The target is an Hpt domain from Eubacteriales.

Target sequence: MNKERYDRLTAAGIQIEEALERFMDSEAMFERFLGKFLEDETYRQLKEALEKGDIETSIMKSHTLKGVTGNLSMKPLYQLTSRQVELLRAGQLEEARELMADIDRAYEETAGALKE

Starting minibinder sequence: MDEDLKELLKFARRVVKNIRDFGEFGPTMMQIIRQEIERVAEEKGISEKELKEAQKELDEIVAQFEKKAEELRKQ

Folding the sequences together gives this model.
Amino acid sequence: MNKERYDRLTAAGIQIEEALERFMDSEAMFERFLGKFLEDETYRQLKEALEKGDIETSIMKSHTLKGVTGNLSMKPLYQLTSRQVELLRAGQLEEARELMADIDRAYEETAGALKE
Amino acid sequence: MDEDLKELLKFARRVVKNIRDFGEFGPTMMQIIRQEIERVAEEKGISEKELKEAQKELDEIVAQFEKKAEELRKQ
């Protein structure tokens, strides 16, 4: 990973050193999983489930996204999805929907940084 | 066996060994590793025999993962 990419991902809130520890200090392996994050359908499926009011699916997808972003050390998304899971499990669907705007912005920033 | 395939299998074994560190992401990681084995084999023109050997090894690792994950859910 070159310095420009490192700085860009760090600025997007990815704690690269924390993630590398989890990926056995393999930048190549970490990069493979970052690439797969861009192809993952969980974010889109979460948005669809929330729009339909499908609370059970929303919990599943939000919890999956929390796990993915936590293991990739994508801190802004991890914090927001953690909060959203709590709201959904408490039955607070409208608050979870309102939070989705913040998740969308964080996702766009994170995904945009990965694509560069 | 190809070096990239060896590294992917080594990482899969690490996921099993450290299953608690990966939490519920573990199954997703195994799926990603399987996809990467197939992609690497296609890109590098790895023989079908070598690809099947890597896939068989991964299947064994995934079975170990599933057994260990099930044991952790039981008390």

All structures and effects described here come from computation, and none has been measured in an experiment.

Trial 1 makes the swap Ile33Gln in the binder's second helix, where the isoleucine only grazes target Phe33. Predicted affinity is lower, so the starting sequence remains the working design. The variant cannot be placed reliably on the target. With so little direct contact at stake, the isoleucine may matter more for supporting the binder's own helices.

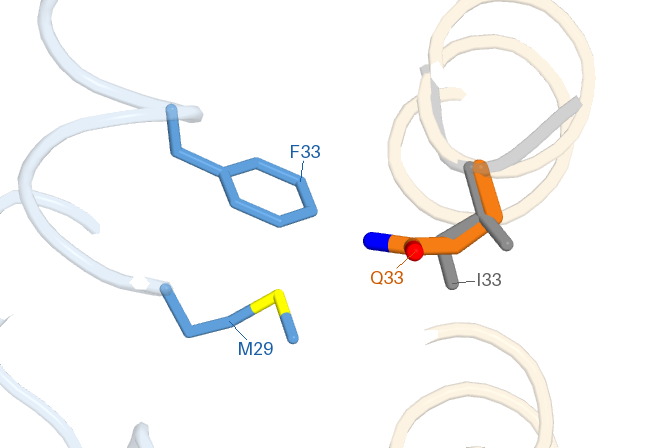
Ile33Gln laid onto the earlier design's pose, with the old side chain in gray, the new one in orange and target Met29 and Phe33 in blue. Here and below, any dashes link polar atoms that lie close in one sampled model; the text follows the consensus of the predictions, so the two can differ.

Trial 2, Ile32Gly, removes a second-helix side chain that rests against target Phe33 and Lys36. Predicted binding is about the same, and the swap is not kept. Glycine makes only faint contact with target Arg32, Phe33 and Lys36, and binder Arg14 leaves target Met24. The contacts do not explain why these losses cost so little.

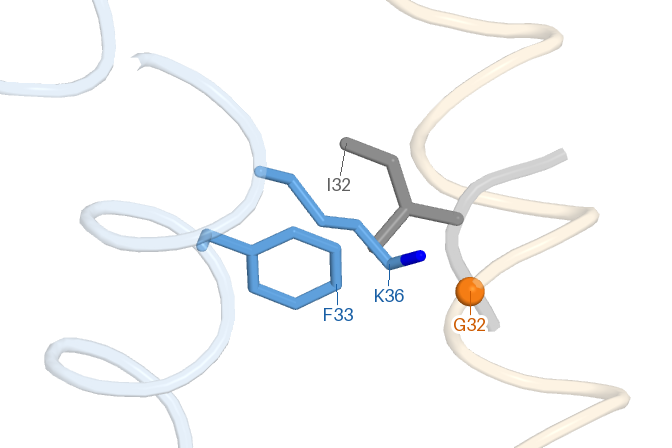
Ile32Gly beside target Phe33 and Lys36.

In trial 3, Asp4Glu lengthens an acidic side chain in the first helix that has no consistent contact with the target. Predicted affinity is essentially unchanged, and Asp4 stays. The glutamate reaches target Arg32 and forms a salt bridge, while binder Phe25 gains contact with target Gly67. The cost of ordering a longer, more flexible side chain may offset the new charge pair.

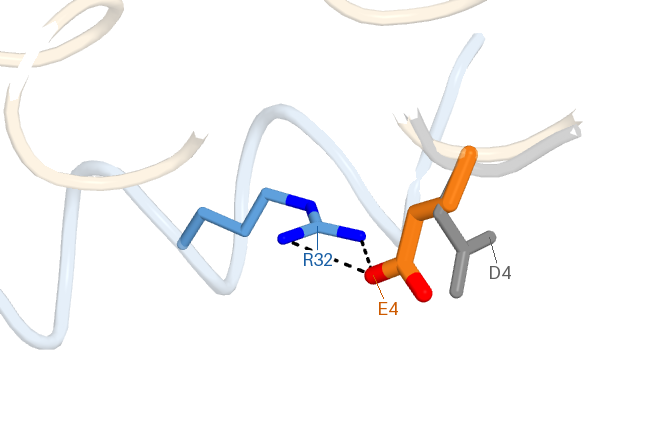
Asp4Glu with target Arg32.

Trial 4 tests Leu8Gln at a first-helix position that lies against target Met29. Predicted binding is weaker, so the leucine is retained. No dependable bound arrangement emerges for this variant. A polar amide is probably a poor substitute for a hydrocarbon side chain next to the nonpolar methionine.

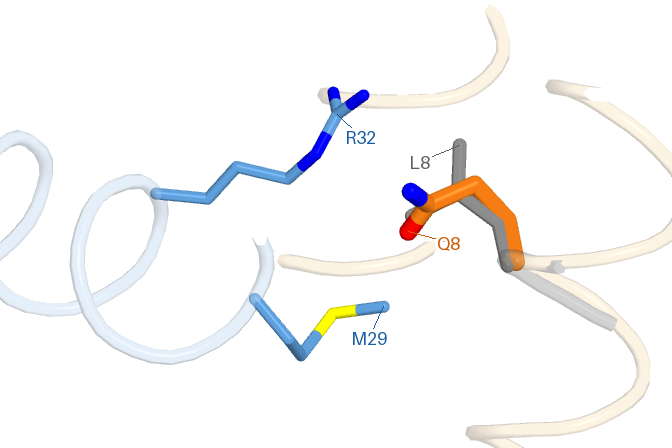
Leu8Gln laid onto the earlier design's pose, near target Met29 and Arg32.

Trial 5 is Glu24Ser, in the loop between the binder's helices, where the glutamate touches and hydrogen-bonds to target His63. There is little change in predicted affinity, and the swap is set aside. The binder shifts, with the serine hydrogen-bonding to target Thr42 and binder Thr28 meeting target Lys36. Binder Arg14 loses target Met24, and binder Gln35 loses its hydrogen bond to target Lys36, so gains and losses may roughly cancel.

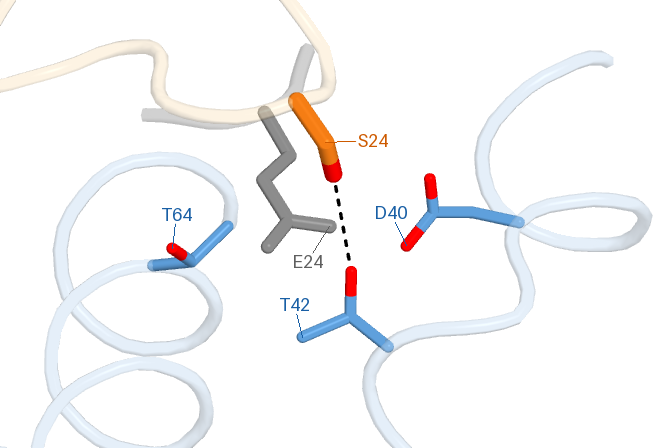
Glu24Ser with target Asp40, Thr42 and Thr64, the old binder laid onto the new pose.

In trial 6, Glu7Met replaces a first-helix glutamate that just brushes target Met29. Predicted binding stays about level, leaving the working design as it is. The methionine settles against target Met24, but the hydrogen bond from binder Gln35 to target Lys36 disappears, which may offset the added nonpolar contact.

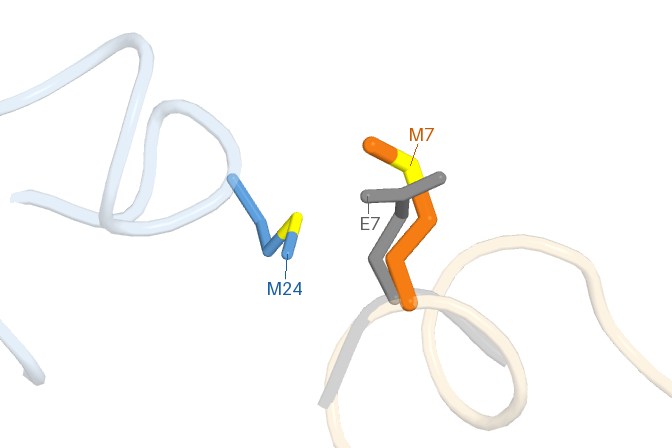
Glu7Met with target Met24, the old binder laid onto the new pose.

Trial 7 makes the loop swap Asp21Leu, where the aspartate has only marginal contact with target Asn71. Predicted affinity is much higher, and this variant becomes the working design. The leucine itself only skims target Glu21, Arg22 and Met24, but the binder shifts. Binder Asp4 and Glu24 gain salt bridges to target Arg32 and Lys66, respectively, and binder Asn18 meets target Met24, while binder Phe25 leaves target Val68. The benefit probably comes from this repositioning, perhaps helped by removing a negative charge near target Glu21.

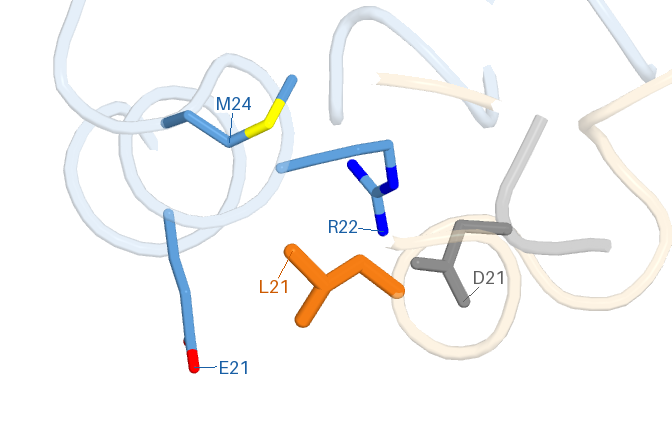
Asp21Leu beside target Glu21, Arg22 and Met24.

Trial 8, Gln35Tyr, changes a second-helix residue that lies along target Lys36 and hydrogen-bonds to it. The result is weaker predicted binding, and Gln35 stays. The tyrosine finds no lasting partner on the target. Binder Ile32 loses target Lys36, binder Leu8 trades target Met29 for Arg32, and binder Arg39 comes close to the similarly charged Lys36. Losing the hydrogen bond and adding repulsion around that lysine could account for the drop.

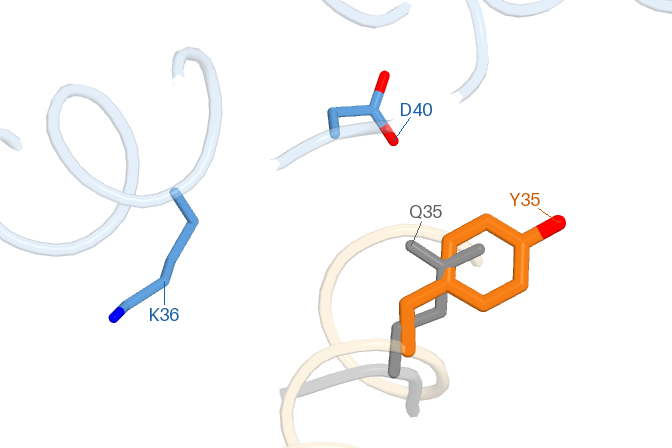
Gln35Tyr with target Lys36 and Asp40.

Trial 9 tests Leu8Tyr, at a leucine that now contacts both Met29 and Phe33 of the target. Predicted affinity is much lower, and the swap is dropped. The tyrosine keeps both partners, but binder Glu36 loses its salt bridge with target Arg32 and its contact with Phe33, meeting target Lys36 instead. The larger ring seems to disturb its neighbors. Together with the glutamine result, this suggests that the position suits a nonpolar side chain of moderate size.

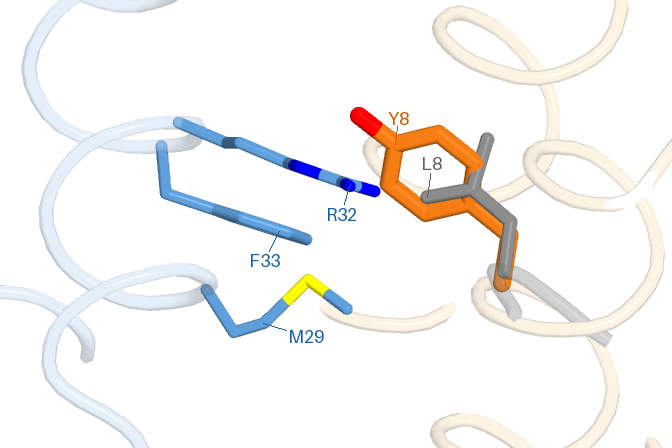
Leu8Tyr among target Met29, Arg32 and Phe33.

In trial 10, Asp4Ala removes the carboxylate that now forms a salt bridge with target Arg32. Predicted binding is weaker, so the aspartate remains. Alanine hardly reaches the arginine and cannot pair with its charge. Since glutamate is tolerated here in the starting design, the negative charge probably matters more than the exact length of the side chain.

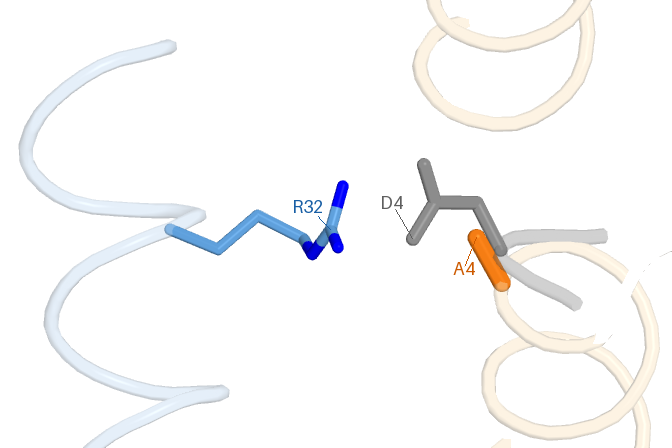
Asp4Ala with target Arg32.

Trial 11 is Phe25Asn in the second helix. The phenylalanine contacts target Arg22, Gly70, Asn71 and Tyr78, with a backbone hydrogen bond to Asn71. Predicted binding is far stronger, and the swap joins Asp21Leu in the working design. Asparagine keeps the backbone bond, fits against target Gly67 and Tyr78, and adds a hydrogen bond to Tyr78. Elsewhere, binder Leu21 and Glu36 gain contact with target Glu21 and Lys36, respectively, while binder Leu8 loses target Met29. A small amide appears to suit this partly polar patch better than a bulky ring.

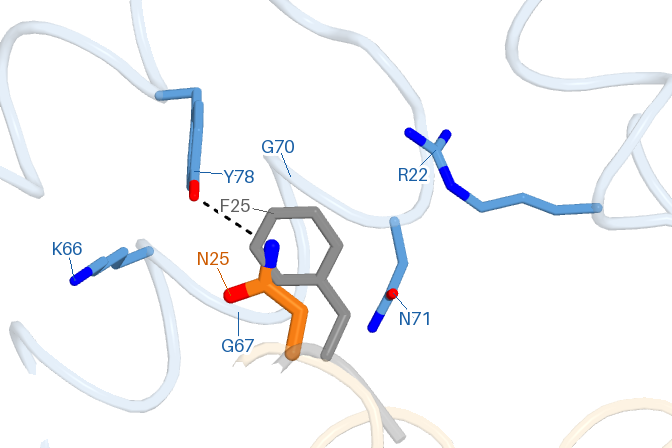
Phe25Asn with target Arg22, Lys66, Gly67, Gly70, Asn71 and Tyr78.

Trial 12, Phe22Asp, replaces a ring in the binder's loop that leans on target Arg22. Predicted affinity is far lower, and Phe22 is retained. The variant has no well-defined position on the target. Although an acid could in principle pair with arginine, the broad face of the ring probably offers packing that a short carboxylate cannot replace.

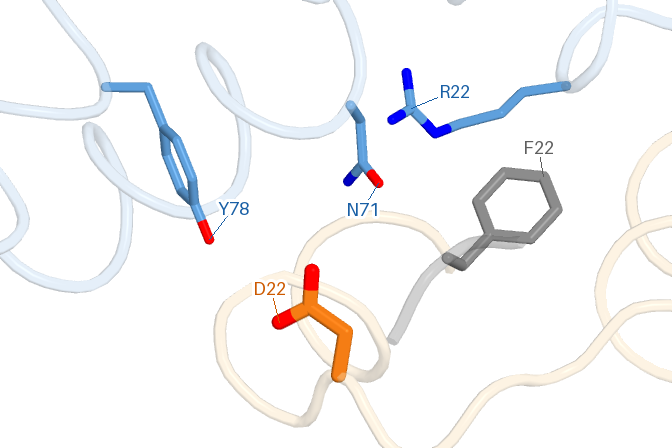
Phe22Asp laid onto the earlier design's pose, near target Arg22, Asn71 and Tyr78.

Trial 13 makes the swap Met29Thr in the binder's second helix, where the methionine sits against target Phe33 and Asn71. This gives much weaker predicted binding and is not kept. The bound arrangement is too uncertain to assign new contacts. Threonine is short, polar and less favorable in a helix, so it likely fails to fill the same space.

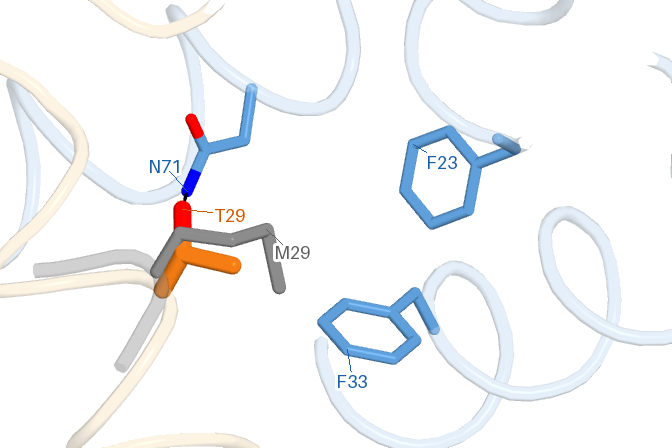
Binder Met29Thr with target Phe23, Phe33 and Asn71.

In trial 14, Phe22Glu puts a longer acid in place of the loop ring that contacts target Arg22. Predicted affinity is much lower, and the working design is unchanged. As with aspartate, the binder cannot be placed with any certainty. Extra reach does not help, which supports the inference that this position depends on the ring's bulk or shape.

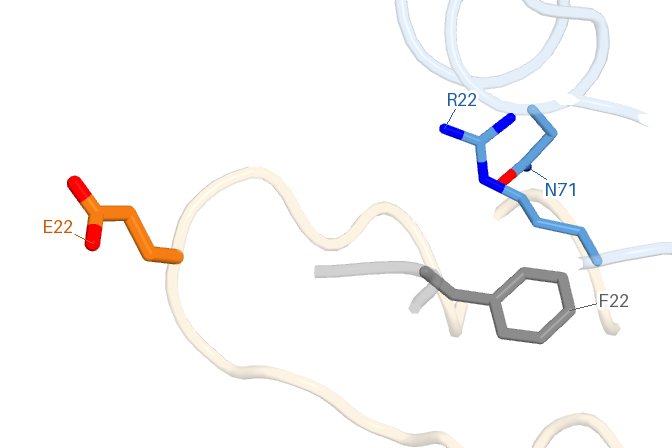
Phe22Glu laid onto the earlier design's pose, near target Arg22 and Asn71.

Trial 15 tests Met29Trp, exchanging the binder methionine that touches target Phe33 and Asn71 for a large aromatic residue. Predicted binding is far weaker, so the methionine stays. No reliable complex is obtained. With both threonine and tryptophan disfavored, the site probably calls for a side chain long enough to reach in yet slim and flexible enough to fit.

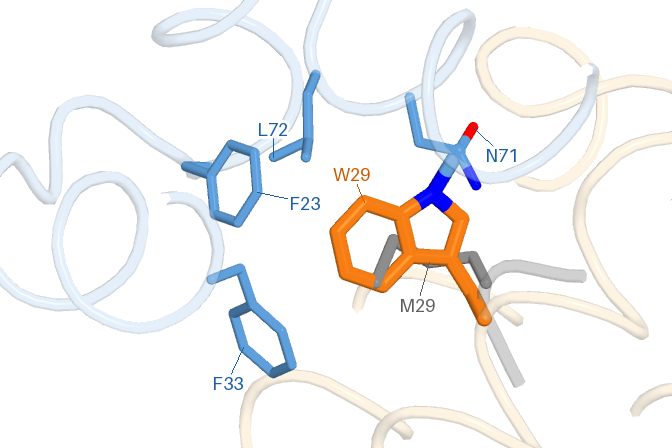
Binder Met29Trp with target Phe23, Phe33, Asn71 and Leu72.

Trial 16 is Arg14Phe in the first helix, where the arginine rests on target Met24. Predicted affinity is higher, and the swap is carried into the working design. The phenylalanine keeps that contact and adds one with target Arg22. A neutral ring plausibly suits the methionine and can lie beside the target's arginine without charge repulsion.

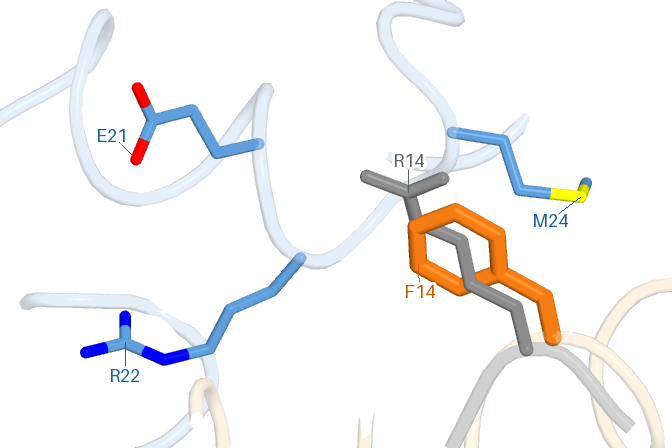
Arg14Phe beside target Glu21, Arg22 and Met24.

Trial 17, Phe11Gly, removes a first-helix ring that contacts target Phe23, Met24, Met29 and Phe33. Predicted binding is much weaker, and Phe11 is retained. The variant has no trustworthy placement on the target. Glycine likely leaves a hole in this hydrophobic cluster and may also loosen the helix.

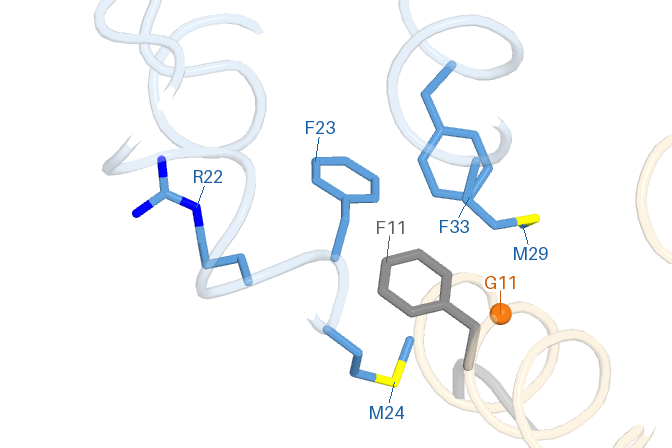
Phe11Gly with target Arg22, Phe23, Met24, Met29 and Phe33.

The best design overall carries Arg14Phe, Asp21Leu and Phe25Asn. Its predicted affinity is far higher than that of the starting design, and its interface is modelled with confidence.

Final sequence: MDEDLKELLKFARFVVKNIRLFGENGPTMMQIIRQEIERVAEEKGISEKELKEAQKELDEIVAQFEKKAEELRKQ

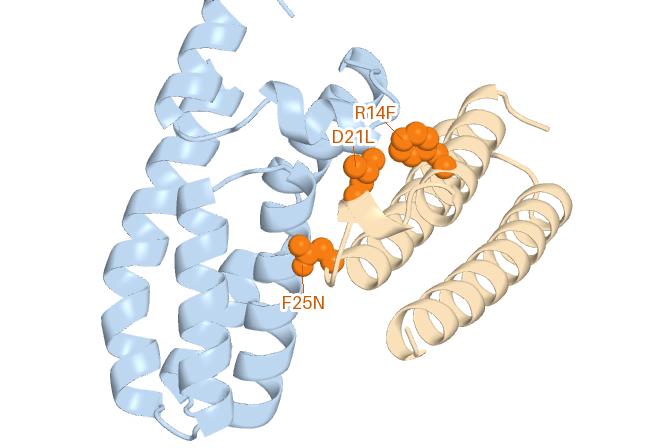
The whole final complex, with the target in pale blue, the binder in pale orange and the side chains that differ from the start as orange spheres.

The predictions favor a binder that covers the target's hydrophobic patch of Phe23, Met24, Met29 and Phe33 with well-fitted nonpolar side chains: an aromatic ring at binder position 11, a medium-sized leucine at 8 and a flexible methionine at 29. Around target Arg22 they also favor nonpolar residues, with phenylalanine at binder positions 14 and 22 and leucine at 21. Isoleucine is preferred to glutamine at binder position 33, despite little direct contact.

Polar contacts complete the modelled interface. A small amide is favored at binder position 25, next to target Gly67, Asn71 and Tyr78, as are an acid at 4 for target Arg32 and a glutamine at 35 for target Lys36. Binder Glu24 and Glu36 form salt bridges with target Lys66 and Arg32, respectively, though no trial isolates either bridge. Binder positions 7, 24 and 32 each tolerate a swap, at least in the starting design.

The changes to avoid, according to the predictions, are acids at binder positions 21 and 22, loss of the ring at 11 or the charge at 4, glutamine or tyrosine at 8, a much shorter or bulkier residue at 29, and large rings in place of the hydrogen-bonding amides at 25 and 35.